# Minibinder substitutions at the surface of a bacterial recombinase

The target was a bacterial tyrosine-type recombinase/integrase.

Target sequence: MKALYGSPKKQNLRAITKEERFKELLLAIENYNGNIFTKVALQISPYLFLRSANIRNLEWSEIDFKNLKIIIPPNKMKGGEDFIIPLNKSVIKLFEFIKPFSFHNSKYVFPSDISKSKTMSENTLNQAIKRLGFGDEMVFHGFRTTASTLLYEFKNLHGQDSEVIELCLDHRERNNVKATYRLNDRKLLMQYWSDYIDKLKGII

Starting binder sequence: SELEQQLADLREFYGDQQESFRMWLRGESGTPPIPEYIREWEKTLRDMRAKMRRLRRAIARARQ

In silico complex, binder last:
Amino acid sequence: MKALYGSPKKQNLRAITKEERFKELLLAIENYNGNIFTKVALQISPYLFLRSANIRNLEWSEIDFKNLKIIIPPNKMKGGEDFIIPLNKSVIKLFEFIKPFSFHNSKYVFPSDISKSKTMSENTLNQAIKRLGFGDEMVFHGFRTTASTLLYEFKNLHGQDSEVIELCLDHRERNNVKATYRLNDRKLLMQYWSDYIDKLKGII
Amino acid sequence: SELEQQLADLREFYGDQQESFRMWLRGESGTPPIPEYIREWEKTLRDMRAKMRRLRRAIARARQ
Repeated sequence: MKALYGSPKKQNLRAITKEERFKELLLAIENYNGNIFTKVALQISPYLFLRSANIRNLEWSEIDFKNLKIIIPPNKMKGGEDFIIPLNKSVIKLFEFIKPFSFHNSKYVFPSDISKSKTMSENTLNQAIKRLGFGDEMVFHGFRTTASTLLYEFKNLHGQDSEVIELCLDHRERNNVKATYRLNDRKLLMQYWSDYIDKLKGII
Repeated sequence: SELEQQLADLREFYGDQQESFRMWLRGESGTPPIPEYIREWEKTLRDMRAKMRRLRRAIARARQ
């Protein structure tokens, strides 16, 4: 093994990239019996593969239910541009499920378990993954690695190029790329990915 | 103190959760009240009450 596998940073990149084990994690999340906001954050994250801070600090005002997208403002993004995330039916259902719990009493979709004005910690999400029995093989950031690895593996099936995959991950390639750049291609890739997850979960 | 602020915040949030549950039961939140979802609401409120009890005990201990 190369030295990178023994570094502390490498240990923090644990991710499930095998389909059968990923399916087991997806199904285990459905049985999480801790805090409801933590559960739904975990249910949504495989579909969206956002960075922890973007999920944890997500605000109701950033979700456009009419146009089926999330718009994350520049002050929350590494690149300084809006980041538009197309939404699928399964994610919308999850937002609609959690909406009564926080929409009328917090600006945050996922407030902390003790204050409507605060959000959960990143450690909360990692502890939830550990509680599900996946702590040795997955951290929350791992959903991004899972999606990247599998979408690159499936390029001939979804037909999108590497740039579209990287754009969905909000990976910088240029500092001044407009938020709408290749949005239709990103919508198609996100739909492919959501259908893939839904098939693994037996929804479709 | 930090504990007292946490308790105050949680009391406010609990009251808001009770109102949200009542709104949901009245059909004002878009999701019909089915038994599975009612149990999730009841668990949420119960857990918040338990956490308030723990905070009250911790505050009492800190004042001794």

All structures and outcomes here were computed rather than measured, and experiments might disagree.

## The contact faces of both helices

The first design, Phe13His/Asp16Leu, ranked far lower than the starting template. On binder helix 1, Phe13 had nestled among target Phe37, Pro111, Ser115 and Lys116, while Asp16 had touched target Asn105 and paired with Lys116. The variant could not be placed reliably. A smaller, polar ring may have suited that partly hydrophobic site poorly, but neither substitution was tested alone.

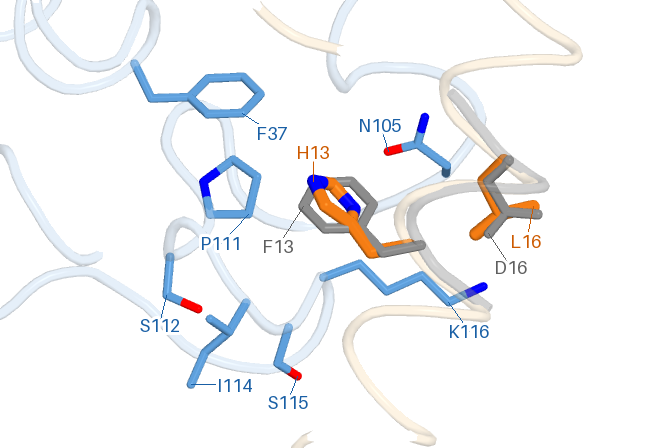
Phe13His/Asp16Leu laid onto the template's pose, with old side chains gray, new ones orange, and target residues including Phe37, Asn105, Pro111 and Lys116 blue. These views use one predicted model apiece and draw its polar contacts as dashes; some don't hold up in repeat predictions, and the text doesn't count them.

Trp41Phe, on helix 2, ranked higher and became the template. Both rings packed against target Pro100 and Phe101, but new hydrogen bonds joined binder Gln17 to target Asn105 and binder Thr31 to the target's Glu96 backbone. The smaller ring perhaps let the binder settle more snugly.

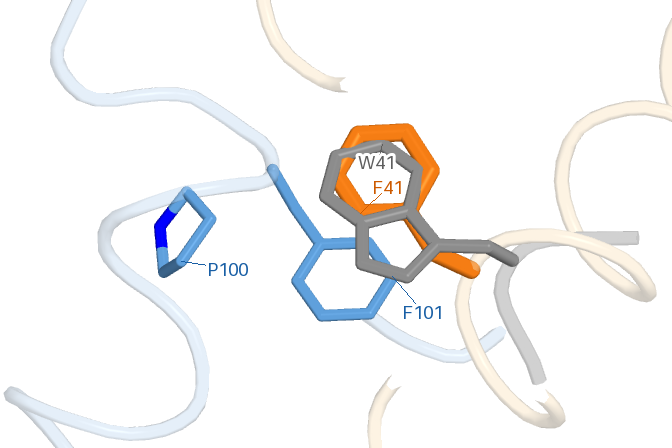
Trp41Phe beside target Pro100 and Phe101.

With Leu10Phe/Phe41Met, the design ranked far lower and had no dependable pose. Binder Leu10 had lain against target Ile114, their backbones hydrogen-bonded. Extra bulk there, or trading the flat ring over target Pro100 and Phe101 for a flexible chain, could have been responsible.

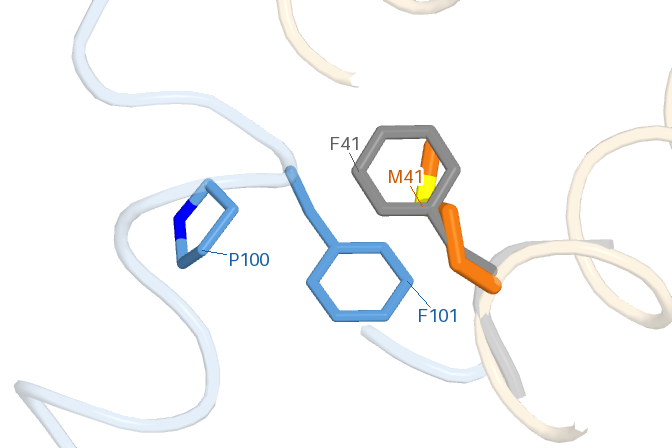
Phe41Met laid onto the template's pose near target Pro100 and Phe101.

## The connecting loop and helix 1

Ser29Lys left the ranking about the same. The loop serine had only grazed target Pro100 and His104, whereas lysine lay along His104 and hydrogen-bonded to it. Helix 2 gained contacts with target Gly34 and Ile36, but binder Met23 left His104, and the recently gained Gln17 and Thr31 bonds disappeared. These changes apparently cancelled, and serine stayed.

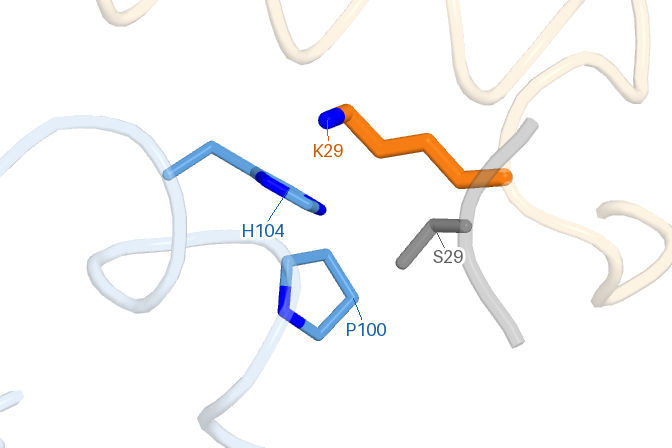
Ser29Lys with target Pro100 and His104.

Gln6Phe, near the start of helix 1, ranked far lower. Glutamine had rested on target Ile114, and the variant's placement was uncertain. Although isoleucine is hydrophobic, this spot may not have accommodated a rigid ring.

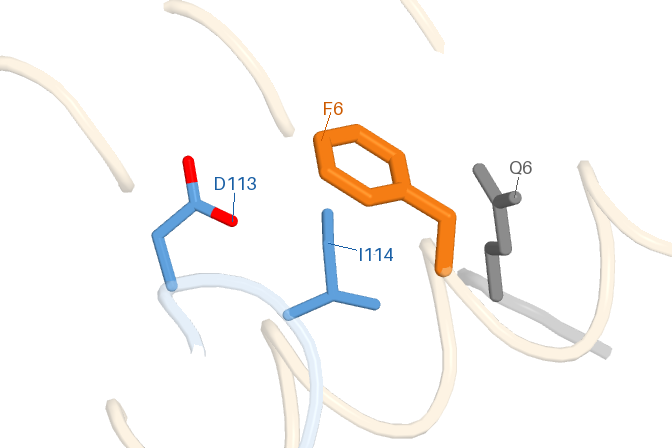
Gln6Phe laid onto the template's pose near target Asp113 and Ile114.

Asp9Glu/Gln17Ala ranked lower. The longer Glu9 kept contact with target Ser115 and added a salt bridge to Lys118, but Ala17 gave up hydrogen bonds to target Asn105 and the Phe101 backbone. That loss plausibly outweighed the new charge pair.

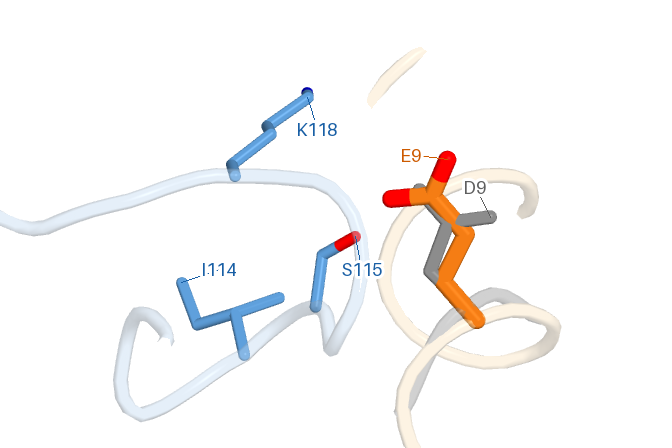
Asp9Glu with target Ile114, Ser115 and Lys118.

## Around target Phe97, Pro100 and Asn105

Asp16Ala/Tyr37Ala ranked higher, and both alanines were carried forward. Ala16 still touched target Asn105 without the salt bridge to Lys116, and Ala37, on helix 2, still met target Phe97. Binder Gln17 lost its bond to the target's Phe101 backbone. The contacts did not explain the gain, though alanine's preference for helices may have contributed.

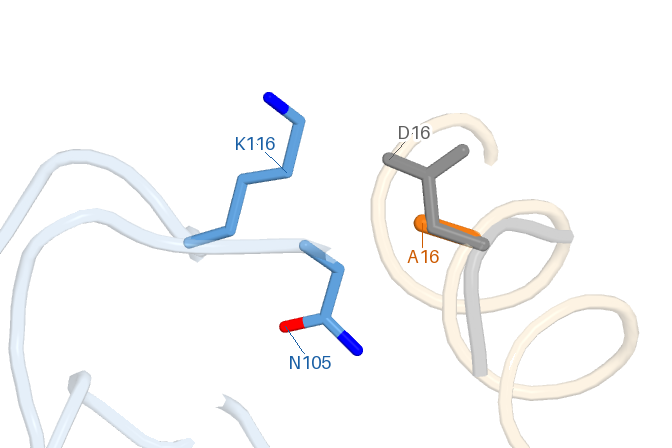
Asp16Ala with target Asn105 and Lys116.

A far lower ranking followed Gln6Val/Gln17His. The template's glutamines had packed against target Ile114 and hydrogen-bonded to target Asn105, respectively, and no trustworthy pose emerged without them. Valine favors helices less, and histidine places its polar atoms differently, so either could have hurt.

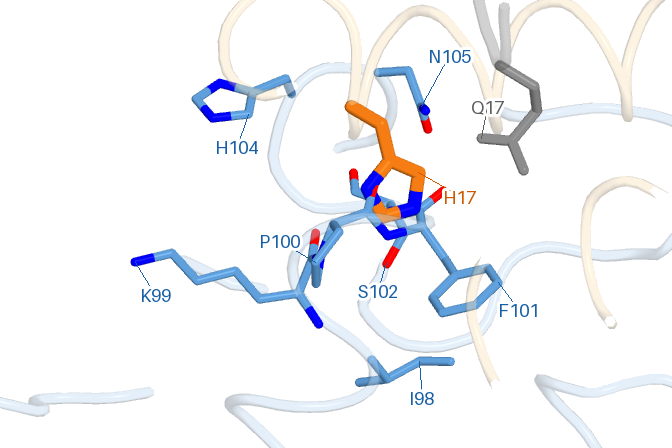
Gln17His laid onto the template's pose near target Phe101, His104 and Asn105.

Trp24Tyr/Ser29Ala ranked higher and took over as the template. Tyr24, on helix 1, preserved aromatic packing against target Pro100, and Ala29 joined it there, where serine had only skimmed target Lys99 and His104. Binder Ile34 and Glu36 reached target Phe97 and binder Ala37 reached target Phe101, although the loop's Thr31 lost its hydrogen bond. Compact side chains may together have let this hydrophobic patch close up.

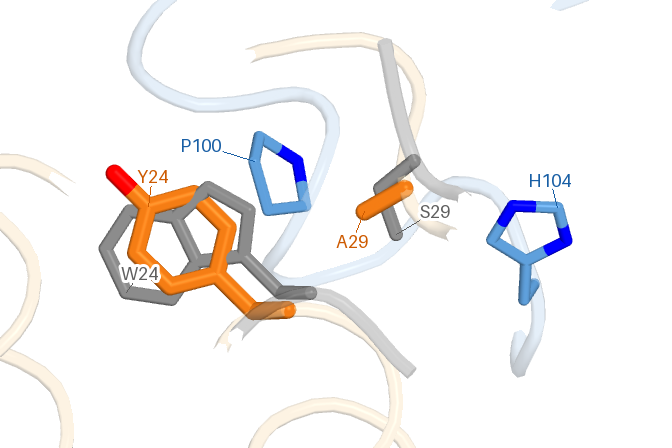
Trp24Tyr/Ser29Ala with target Pro100 and His104.

## Helix 1 and the target's Ile114 loop

Leu10Trp ranked far lower. Leucine had shared a backbone hydrogen bond with target Ile114. Tryptophan also bonded to that backbone and packed against target Asp113 and Ile114, but binder Gln6 and Lys51 lost Ile114, and binder Asp9 lost target Ser115. The large ring seemed to make its contacts at its neighbors' expense.

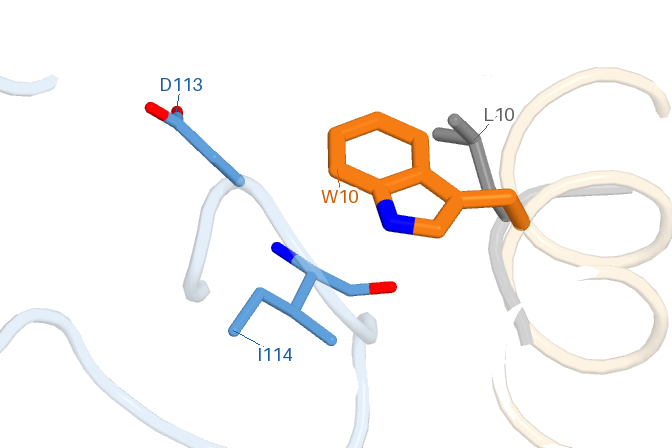
Leu10Trp beside target Asp113 and Ile114.

Glu19Ala ranked level with the template and was not kept. Neither side chain at this helix 1 position engaged the target consistently, which probably explained the indifference.

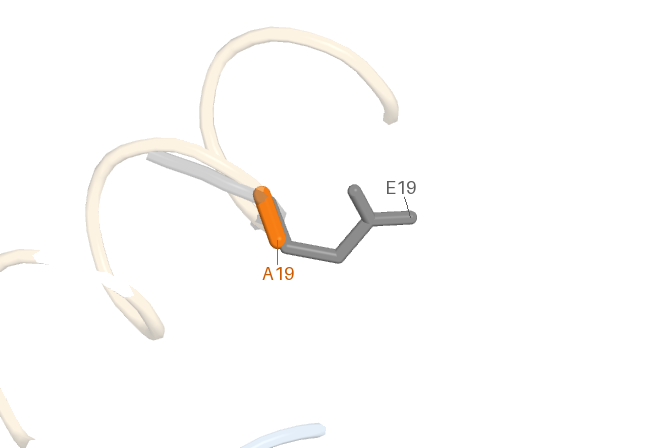
Glu19Ala, with no target residue near enough to draw.

The Asp9Tyr/Glu40Phe design ranked lower. Where Asp9 had touched only target Ser115, tyrosine spread from Asp113 to Lys116 and bonded to the Ser112 backbone. On helix 2, Phe40 retained target Ile36 and Phe101 and added Lys39. However, binder Leu10 lost its backbone bond, and binder Gln6 and Glu12 lost their packing, suggesting that the added bulk disturbed the seating of helix 1.

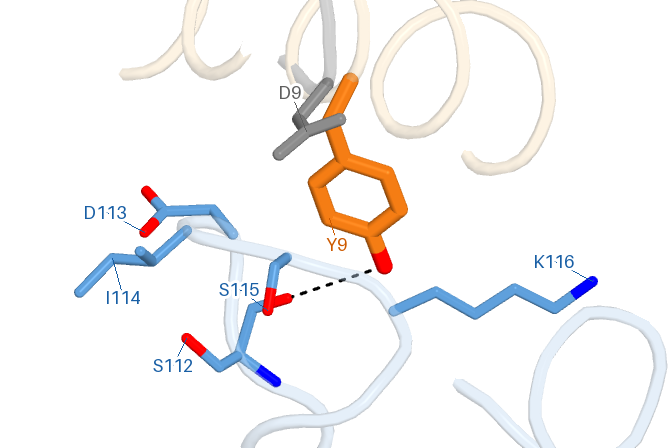
Asp9Tyr along the target loop from Ser112 to Lys116.

## Along helix 2

Ala37Ile made little difference to the ranking, so alanine remained. Isoleucine touched the same target rings, Phe97 and Phe101, while binder Ile34 lost Phe97. One hydrophobic group may simply have displaced another.

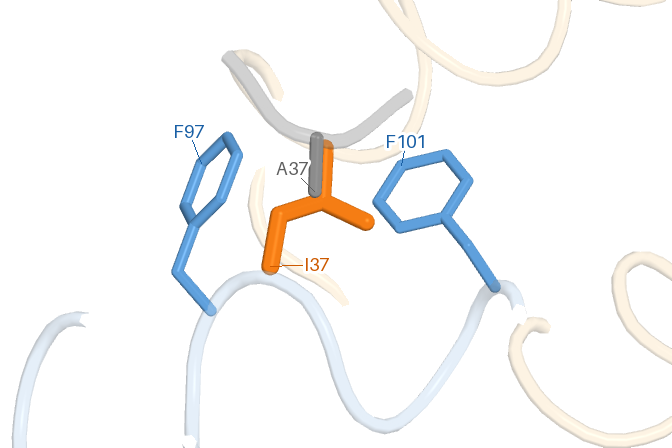
Ala37Ile against target Phe97 and Phe101.

Glu36Trp/Lys51Glu ranked far lower, with no reliable placement. Glu36 had leaned on target Phe97, and Lys51 had touched target Ile114 and formed a salt bridge with Asp113. Putting an acid opposite that aspartate probably introduced repulsion, although the bulky tryptophan could also have contributed.

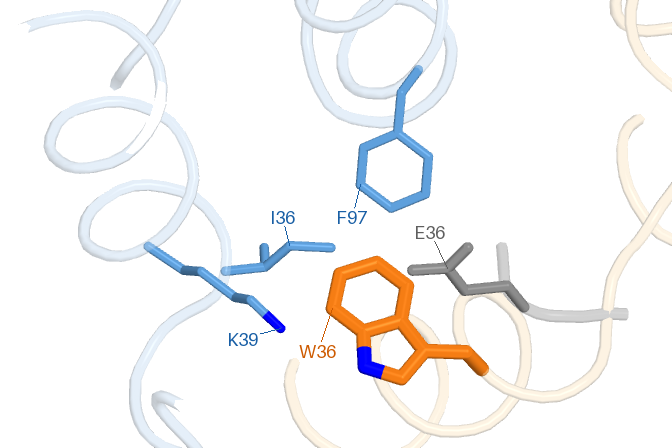
Glu36Trp with target Ile36, Lys39 and Phe97.

## Helix 1 across the target loops

Leu10Arg/Gln17Lys ranked lower than the template. Lys17 kept a hydrogen bond to target Asn105 and added one to the Phe101 backbone, but Arg10 touched target Ile114 without leucine's backbone bond. Binder Gln6, Asp9 and Glu12 all lost packing, again suggesting that the start of the helix had shifted.

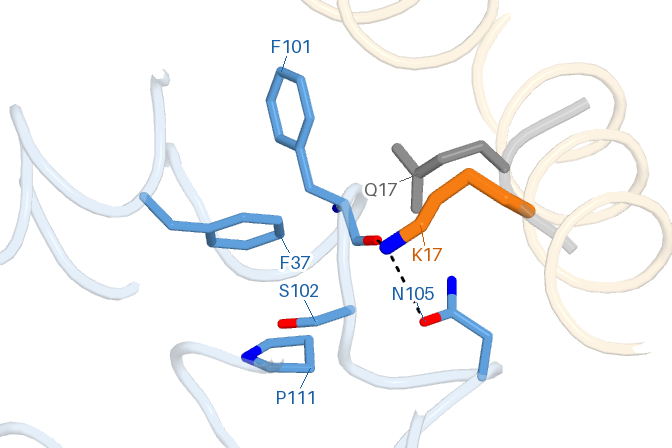
Gln17Lys among target Phe37, Phe101, Asn105 and Pro111.

For Met23His the ranking was essentially unchanged, and methionine was retained. It had packed against target His104, which the new histidine scarcely reached, so this contact seemed to count for little.

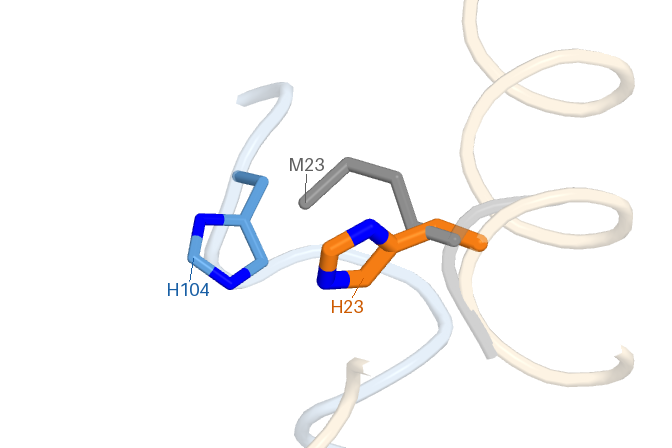
Met23His beside target His104.

Asp9Asn/Ala16His ranked lower. Asn9 only brushed target Ser115, where aspartate had packed, while His16 kept target Asn105 and extended to Lys116. Binder Glu12 lost its salt bridge to that lysine, and binder Gln6 and Phe13 lost target Ile114 and Phe37, respectively. Either the missing charge or the added ring might have unsettled these neighbors.

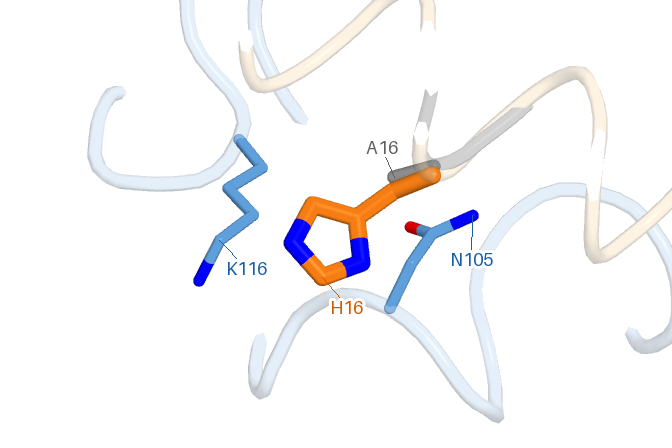
Ala16His with target Asn105 and Lys116.

## The whole interface

The best design carried Asp16Ala/Trp24Tyr/Ser29Ala/Tyr37Ala/Trp41Phe. It ranked far higher than the start, with a confidently predicted interface.

Its sequence: SELEQQLADLREFYGAQQESFRMYLRGEAGTPPIPEAIREFEKTLRDMRAKMRRLRRAIARARQ

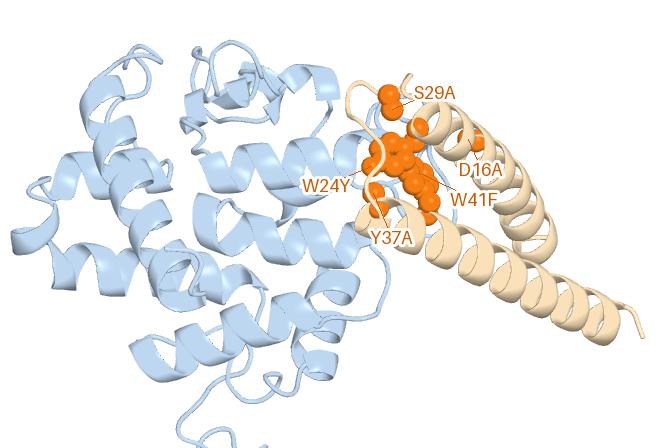
The final complex, with the target pale blue, the binder pale orange and the substituted side chains as orange spheres.

The predictions favored compact packing over target Phe97, Pro100 and Phe101: single aromatic rings at binder positions 24 and 41, and alanine at 29 and 37, with isoleucine tolerated at 37. Alanine also sufficed at 16. Of these gains, only Trp41Phe was isolated.

Along the target loops, they favored keeping binder Gln6, Asp9 and Leu10 against target Ile114 and Ser115, with the backbone hydrogen bond intact, and binder Phe13 against target Phe37 and Pro111. The preferred polar partners were binder Gln17 and Ser20 for target Asn105, an acid at binder position 12 for target Lys116, and a base at 51 for target Asp113. Binder positions 19 and 23 tolerated the substitutions tried.

The predictions argued against aromatic side chains at binder positions 6, 9 and 10, and against designs that replaced Phe13 or Gln17 or reversed the charge of Lys51, though much of that evidence came from paired substitutions. Extra contacts did not pay when helix 1 lost its existing fit against the target's Ile114 loop.